Scientist: A histidine sits on a helix of our target, an HTH hxlR-type domain-containing protein from Acetobacter, amid a mix of nonpolar and acidic side chains. I want to compare a series of nanobody variants at that site.

The target sequence is: MPELPAAYRTAPFDEHCAPRRLLRLFNGKWTTMVLHTLHLLGGSSRPGHLLRSIPDLSKKMMTQTLRELERAGLIARTVQQIMPPVVEYSLTEMGQKFIEPIEMLYHWGIEHADLLDRVTAAQHAAKAAMKDQPESITEEC

The starting nanobody is: QLQLVESGGGLVQAGGSMRLSCAASRNINFYSMGWHRQAPGKQRELVAKIIFSFTEYADSVKGRFTISRDNTKNTVYLQMNSLKVEDTAVYYCAAVAIFTGETYWGQGTQVTVSS

Co-folded model of the target and the binder:
Amino acid sequence: MPELPAAYRTAPFDEHCAPRRLLRLFNGKWTTMVLHTLHLLGGSSRPGHLLRSIPDLSKKMMTQTLRELERAGLIARTVQQIMPPVVEYSLTEMGQKFIEPIEMLYHWGIEHADLLDRVTAAQHAAKAAMKDQPESITEEC
Amino acid sequence: QLQLVESGGGLVQAGGSMRLSCAASRNINFYSMGWHRQAPGKQRELVAKIIFSFTEYADSVKGRFTISRDNTKNTVYLQMNSLKVEDTAVYYCAAVAIFTGETYWGQGTQVTVSS
């Protein structure tokens, strides 16, 4: 049985394989939705239009997500006008490259929603069963 | 609220062609778009859907029907070729919001295929 936690305990967390870095990037709650929404809006958007385009996104979470994406170089902020301030965010060339994998994942997830529902239900059932088994840890040896 | 209005239905001879249109009241980029149909006495069935660049068709219409969209016109099309009498139905446009799953329906347009 591989002991992934042991590897994390004894070495720097700088595991830099590209697939894990991609998965960490996509793990942000709003990261992929903001990137993809910019794409759907034609590659750029003002913050207000972006906020209105994503259901349930708060201004606080949008601002945080935009800051993170800008810091990562996936979007760029442009000041179009200083008075009154008019700011626009756009996908960079680097950010644009992530649209394809985002759409592949979203499409697959939508097509397999029943499967994903079953996975979620099994996870919940297993979690509940572990709480109801007080001796699940005390076994043999 | 998203409003959908179908047009282009009518009477057509078997073997003929027809194009249905579905005009949306706002930007369709954020929706999976589709066509469903309901023949008399039958349940509504999916005919075609499009999400991003991906399309899917019911087996009964593959090779004969093509779904497409023009995001600049907020319009979805269903090109129906080699029409059969069994294609006779009310055709409904549907939109499913990508982020919420919320579904919107048009009022439907009648397609009648005569032999």

Colleague: That histidine is His107, numbering sequentially along each chain, with no antibody scheme. All structures and binding outcomes here are computed predictions, not measurements. Each variant is made from, and compared with, the best design so far, which I call the parent.

Scientist: Does p.Phe30Asn, in the binder's CDR1, do anything to binding at all?

Colleague: Yes, it is predicted to weaken it. The parent's Phe30 lies against target Thr37, Leu40, Leu41 and Ser53, while the variant has no reliable placement. A small polar amide is probably a poor cover for those leucines.

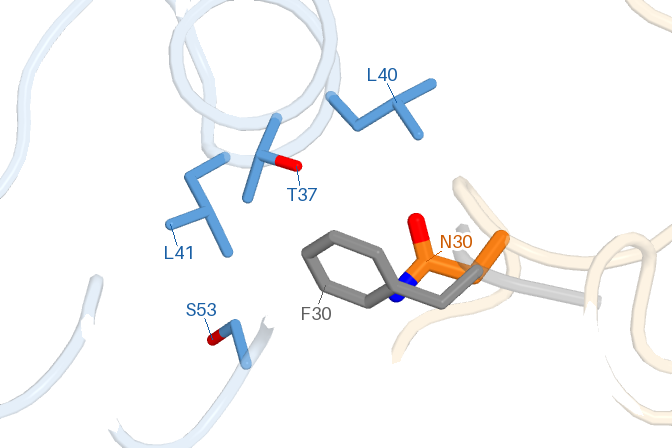
The p.Phe30Asn site is shown with the old side chain in gray, the new one in orange, and target Thr37, Leu40, Leu41 and Ser53 in blue. Throughout, dashed lines are the polar contacts of just the one model drawn; the text follows the consensus of the predictions, so the two can differ.

Scientist: Is p.Phe52Arg, in CDR2, an improvement or a regression?

Colleague: A predicted regression. Binder Phe52 nestles among target His36, Glu103 and Tyr106, and with arginine the binding arrangement is uncertain. Although arginine could in principle pair with the glutamate, the two target rings seem to favor an aromatic neighbor.

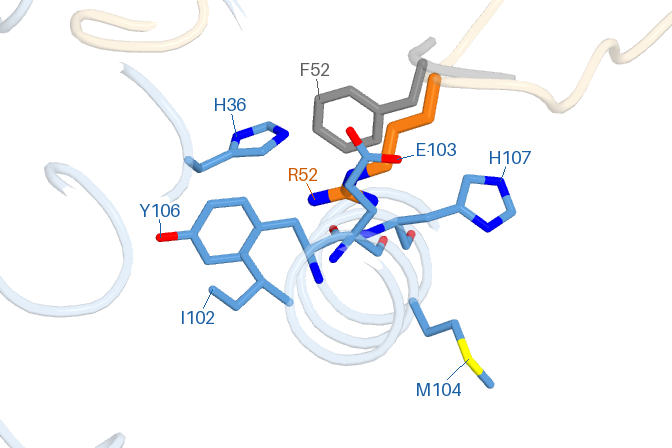
The p.Phe52Arg variant is laid onto the parent's pose, near target His36, Glu103, Tyr106 and His107.

Scientist: Does p.Phe54Leu, also in CDR2, make the association less stable?

Colleague: Yes, the modelled association becomes less stable. Binder Phe54 rests on target Met104 and His107, and the leucine variant cannot be placed with confidence. Leucine is nonpolar too, so the ring's reach or flat shape may matter.

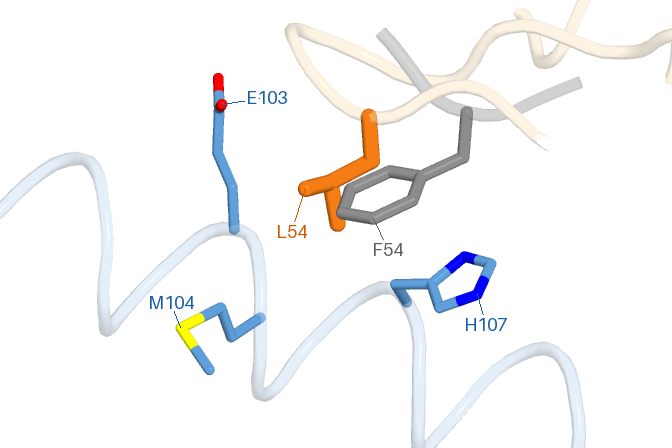
The p.Phe54Leu edit appears with target Glu103, Met104 and His107.

Scientist: Does p.Phe54Val affect binding?

Colleague: Yes, predicted binding weakens. Again there is no dependable pose to inspect, but a short, branched valine is unlikely to span target Met104 and His107 as the ring does. The starting design remains the parent.

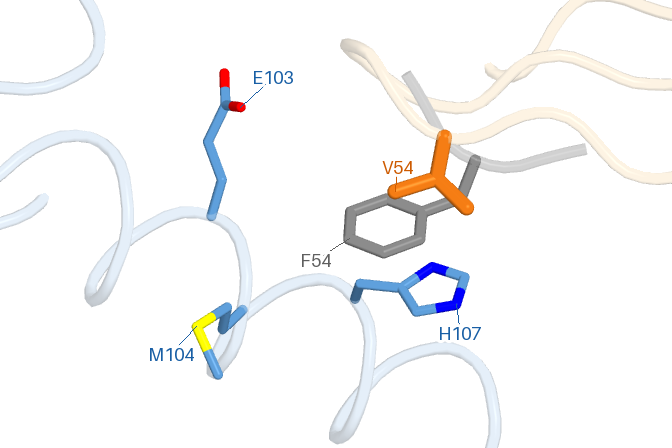
The p.Phe54Val edit appears with target Glu103, Met104 and His107.

Scientist: In CDR3, is p.Phe99Trp a step forward or back?

Colleague: A predicted step forward, and it becomes the parent. Tryptophan keeps the phenylalanine's contacts with target Met33 and Pro55 and also reaches Tyr106. Its larger ring system plausibly buries more nonpolar surface.

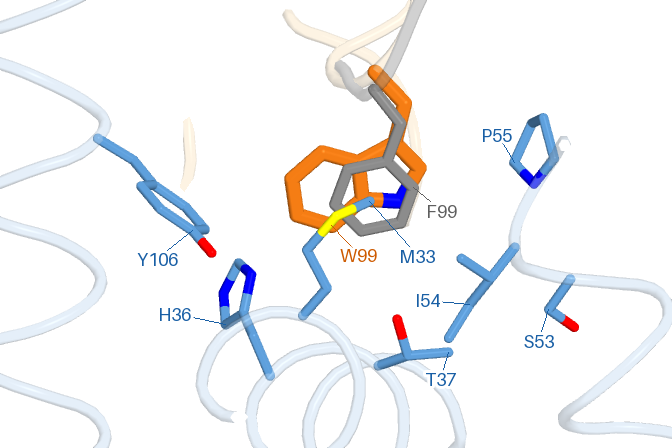
The p.Phe99Trp edit is shown among target residues including Met33, Thr37, Pro55 and Tyr106.

Scientist: Does p.Trp99Tyr destabilize the complex?

Colleague: No, the complex is predicted to be far more stable, so tyrosine is carried forward. It gives up target Tyr106, holds on to Met33 and Pro55, and forms a hydrogen bond to Thr37. That suggests a ring with a well-placed hydroxyl suits this spot better than extra bulk.

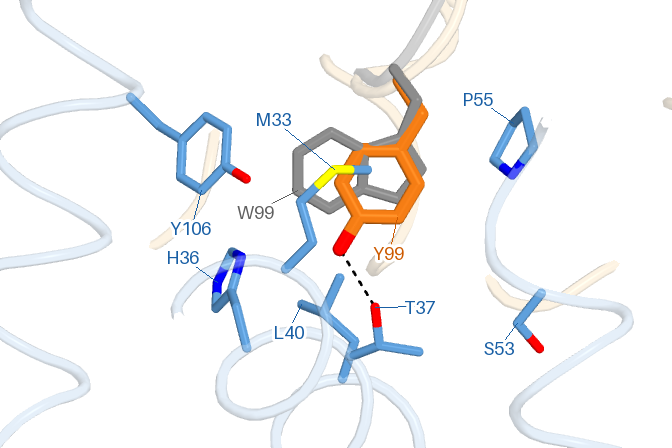
The p.Trp99Tyr edit is shown among target residues including Met33, Thr37, Pro55 and Tyr106.

Scientist: Do p.Asn29Val and p.Ser32Tyr, together in CDR1, change binding?

Colleague: Yes, they strengthen predicted binding, and both enter the parent. Binder Asn29 leans on target Leu40 and hydrogen-bonds to its backbone, whereas valine only grazes that residue. Binder Ser32 has no consistent partner, but tyrosine reaches target Ile110. The new nonpolar contact could explain the gain, though neither edit is tested alone against that parent.

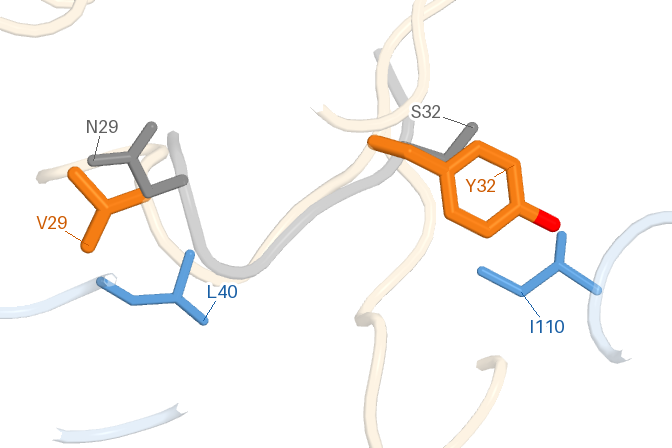
The p.Asn29Val and p.Ser32Tyr edits appear with target Leu40 and Ile110.

Scientist: Is p.Tyr32Leu an improvement or a regression on this new parent?

Colleague: A large predicted regression. Tyrosine lies against target Ile110, while the leucine variant has no trustworthy pose. Being nonpolar is apparently not enough, and the contact may need the length and broad face of the ring.

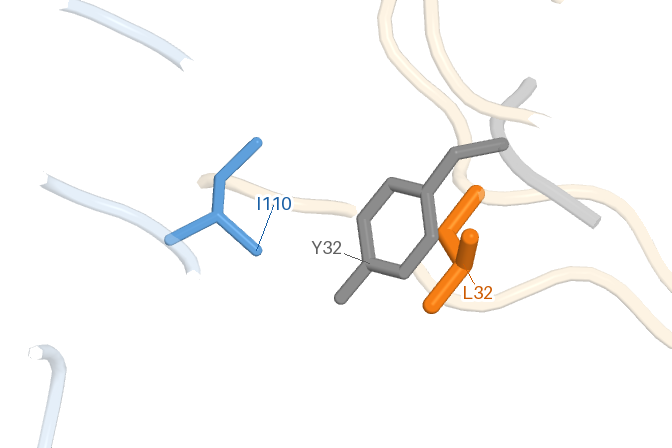
The p.Tyr32Leu edit is drawn beside target Ile110.

Scientist: Does p.Val29Gly loosen the association?

Colleague: Yes, it is expected to be less stable. Valine and glycine both merely brush target Leu40, so the contacts do not explain it. Glycine might make CDR1 more flexible, but that is conjecture.

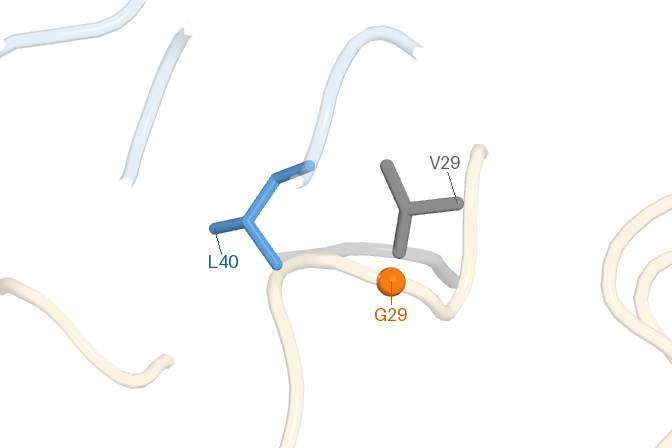
The p.Val29Gly edit is drawn beside target Leu40.

Scientist: What does p.Phe54Leu do to binding in the current parent, if anything?

Colleague: It greatly weakens it in the prediction. Leucine still meets target His107 but loses Met104, and binder Ile51 loses its own contact with His107. The phenylalanine may therefore both bridge two target residues and help seat the neighboring part of CDR2.

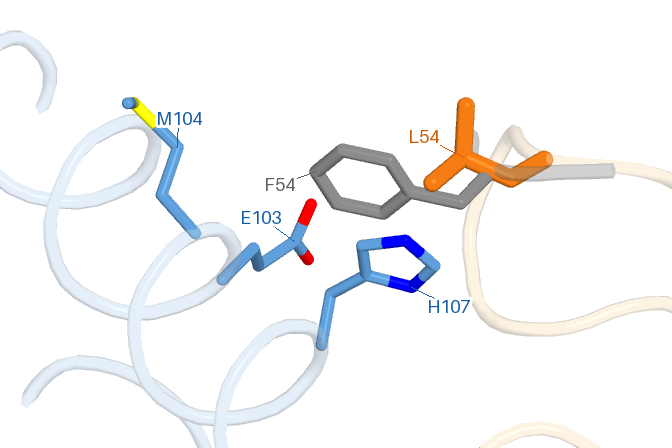
The p.Phe54Leu edit is shown with target Glu103, Met104 and His107.

Scientist: Is p.Phe54His better or worse than the parent?

Colleague: Worse, as modelled. The new histidine keeps the contact with target His107 but not with Met104. A smaller, more polar ring seems less suited to the methionine's greasy side chain.

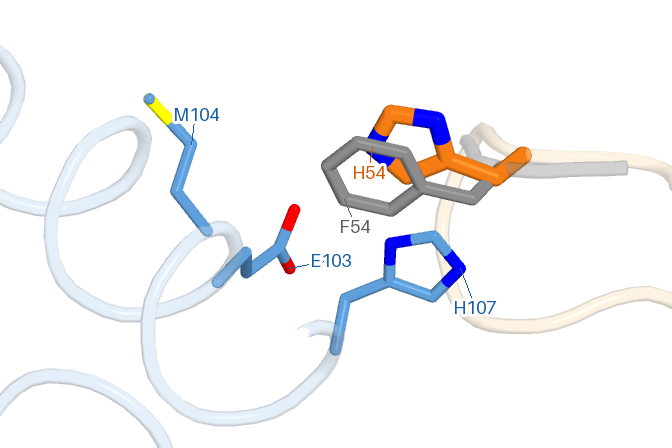
The p.Phe54His edit is shown with target Glu103, Met104 and His107.

Scientist: Does p.Tyr99Asn make the association less stable?

Colleague: Yes, far less stable, by prediction. Asparagine retains target Pro55 but loses Met33 and the hydrogen bond to Thr37. Binder Phe30 also loses touch with that threonine. An amide can form hydrogen bonds, but this one presumably lacks the reach and nonpolar surface of tyrosine.

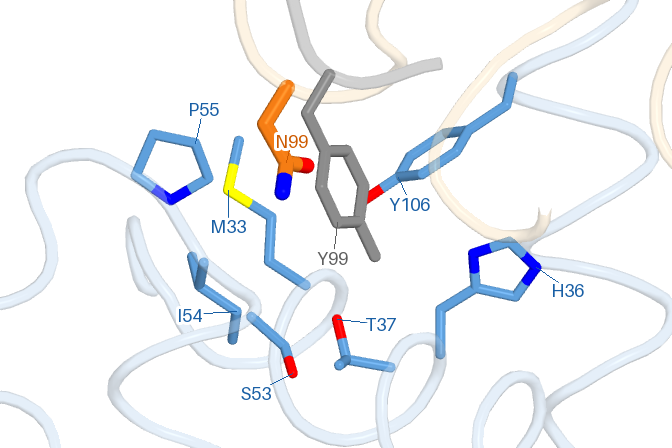
The p.Tyr99Asn edit appears among target residues including Met33, Thr37 and Pro55.

Scientist: Does p.Phe54Asn have any effect on binding?

Colleague: Yes, computed binding weakens. Asparagine loses target Met104 and only skims His107. Leucine, histidine and asparagine all give up the methionine contact, which points to its importance, although the contacts do not explain why leucine costs the most in this parent.

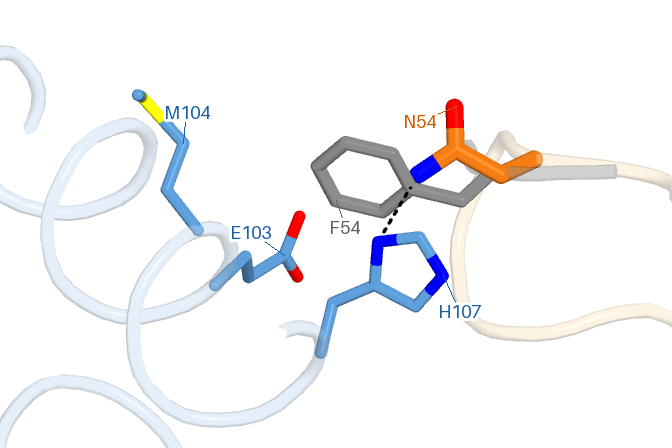
The p.Phe54Asn edit is drawn with target Glu103, Met104 and His107.

Scientist: Is p.Tyr32Asn combined with p.Tyr99Gly an improvement or a regression?

Colleague: A large regression in predicted binding. The nanobody adopts a different pose, in which neither new residue keeps a steady hold on the target. Binder position 32 loses target Ile110, and position 99 loses target Met33, Pro55 and Thr37. Removing both rings probably removes two supports, but their shares of the loss cannot be separated.

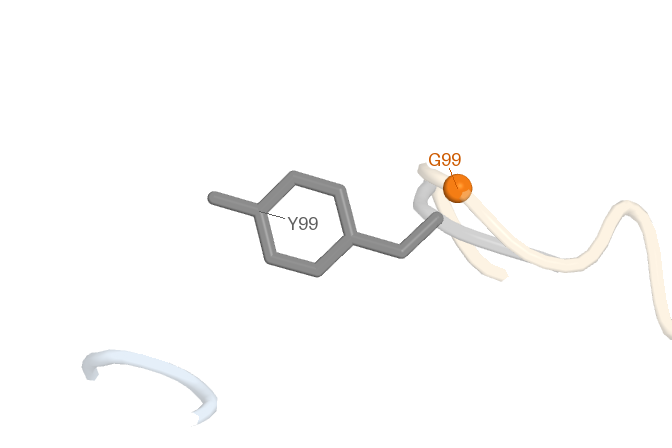
The p.Tyr99Gly edit is shown with the parent laid onto the new pose and no target residue close enough to draw.

Scientist: Does pairing p.Val29Phe with p.Tyr99Leu destabilize the complex?

Colleague: Yes, the modelled complex is much less stable. The pose shifts, and binder Phe29 takes over target Thr37, Leu40, Leu41 and Ser53, while binder Phe30 leaves the first three and picks up target Met33. Binder Leu99 scarcely reaches that methionine and lacks the tyrosine's other contacts. New hydrogen bonds link binder Tyr32 to target Glu111 and binder Ser53 to target Glu103, yet they evidently do not compensate. Either edit, or both, could be responsible.

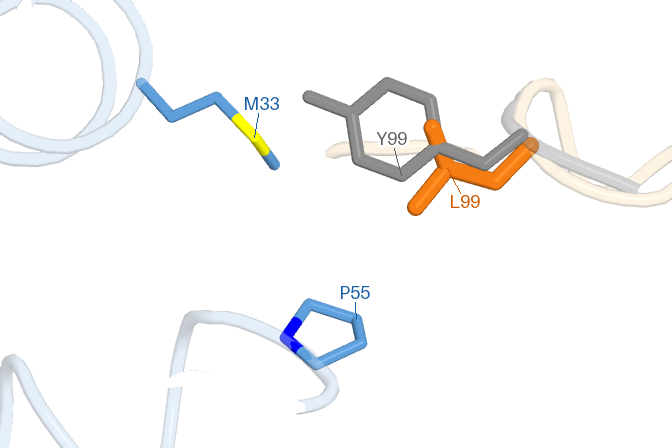
The p.Tyr99Leu edit appears with target Met33 and Pro55, with the parent laid onto the new pose.

Scientist: Do p.Tyr99Thr and p.Thr100Arg, side by side in CDR3, do anything to binding?

Colleague: Yes, they are predicted to weaken it sharply. The tyrosine's packing and hydrogen bond disappear, as does binder Thr100's glancing contact with target Pro55, and neither replacement finds a lasting partner. In the shifted pose, binder Phe52 gains target Ile110 and binder Phe54 gains target Glu103. Losing the tyrosine is a likely cause, but the arginine may contribute.

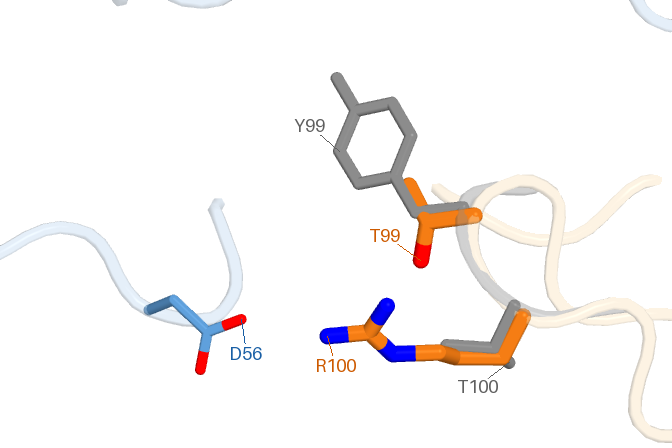
The p.Tyr99Thr and p.Thr100Arg edits appear with target Asp56, with the parent laid onto the new pose.

Scientist: Is p.Val29Ile a gain or a loss?

Colleague: Neither; it is predicted to perform on par, so the parent keeps valine. Isoleucine settles against target Leu41, where valine only brushes Leu40. A closer contact here does not necessarily bring a benefit.

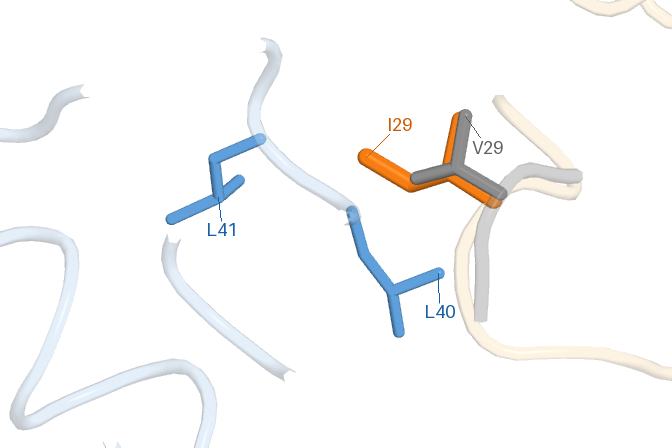
The p.Val29Ile edit is drawn with target Leu40 and Leu41.

Scientist: Does p.Ile51Tyr, in CDR2, make the association less stable?

Colleague: Yes, the computed association is far less stable. Tyrosine keeps the isoleucine's contacts with target His107 and Ile110 and adds a hydrogen bond to His107, but binder Phe54 loses target Met104. The bulkier side chain may push the loop out of position, at a cost the new bond cannot repay.

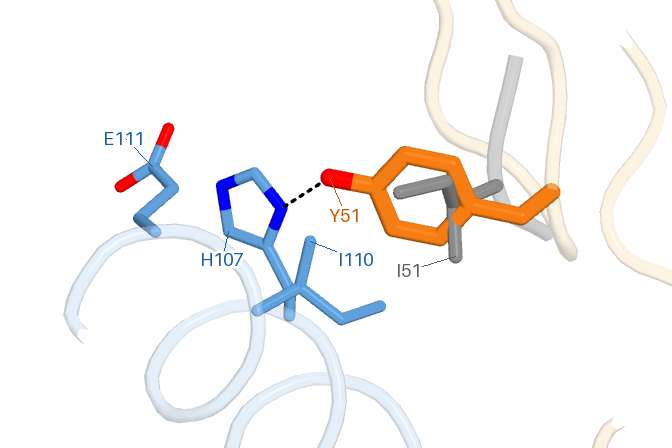
The p.Ile51Tyr edit is drawn with target His107, Ile110 and Glu111.

Scientist: Which design comes out best overall?

Colleague: The one carrying p.Asn29Val, p.Ser32Tyr and p.Phe99Tyr. It is predicted to bind far better than the start, and its interface is modelled with confidence.

Its sequence is: QLQLVESGGGLVQAGGSMRLSCAASRNIVFYYMGWHRQAPGKQRELVAKIIFSFTEYADSVKGRFTISRDNTKNTVYLQMNSLKVEDTAVYYCAAVAIYTGETYWGQGTQVTVSS

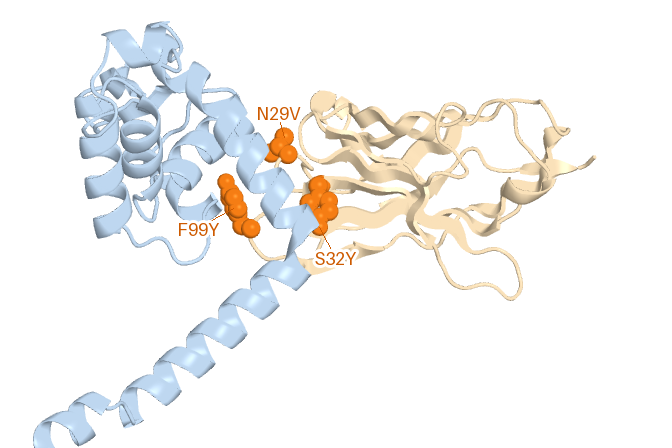
The whole final complex is shown with the target in pale blue, the binder in pale orange, and the side chains that differ from the start as orange spheres.

Scientist: So what does this target want from a binder?

Colleague: The predictions favor aromatic side chains from all three loops, laid against a mostly helical surface. In CDR1, Phe30 covers the target patch around Leu40 and Leu41, Tyr32 meets target Ile110, and position 29 does equally well with valine or isoleucine. In CDR3, tyrosine at 99 does best of the residues tried, combining contact with target Met33 and Pro55 with a hydrogen bond to Thr37.

In CDR2, they favor Phe52 against target His36, Glu103 and Tyr106, Phe54 across target Met104 and His107, and the compact Ile51 against target His107 and Ile110. Binder Lys49 forms a salt bridge with target Glu111, and binder Glu56 hydrogen-bonds to target His107 while sitting near Glu111's like charge, but no variant tests either position.

The predictions argue against replacing the interface rings with smaller, aliphatic or charged side chains, against glycine at binder position 29, and against tyrosine at 51. An added hydrogen bond appears worthwhile only when the main nonpolar contacts around it survive.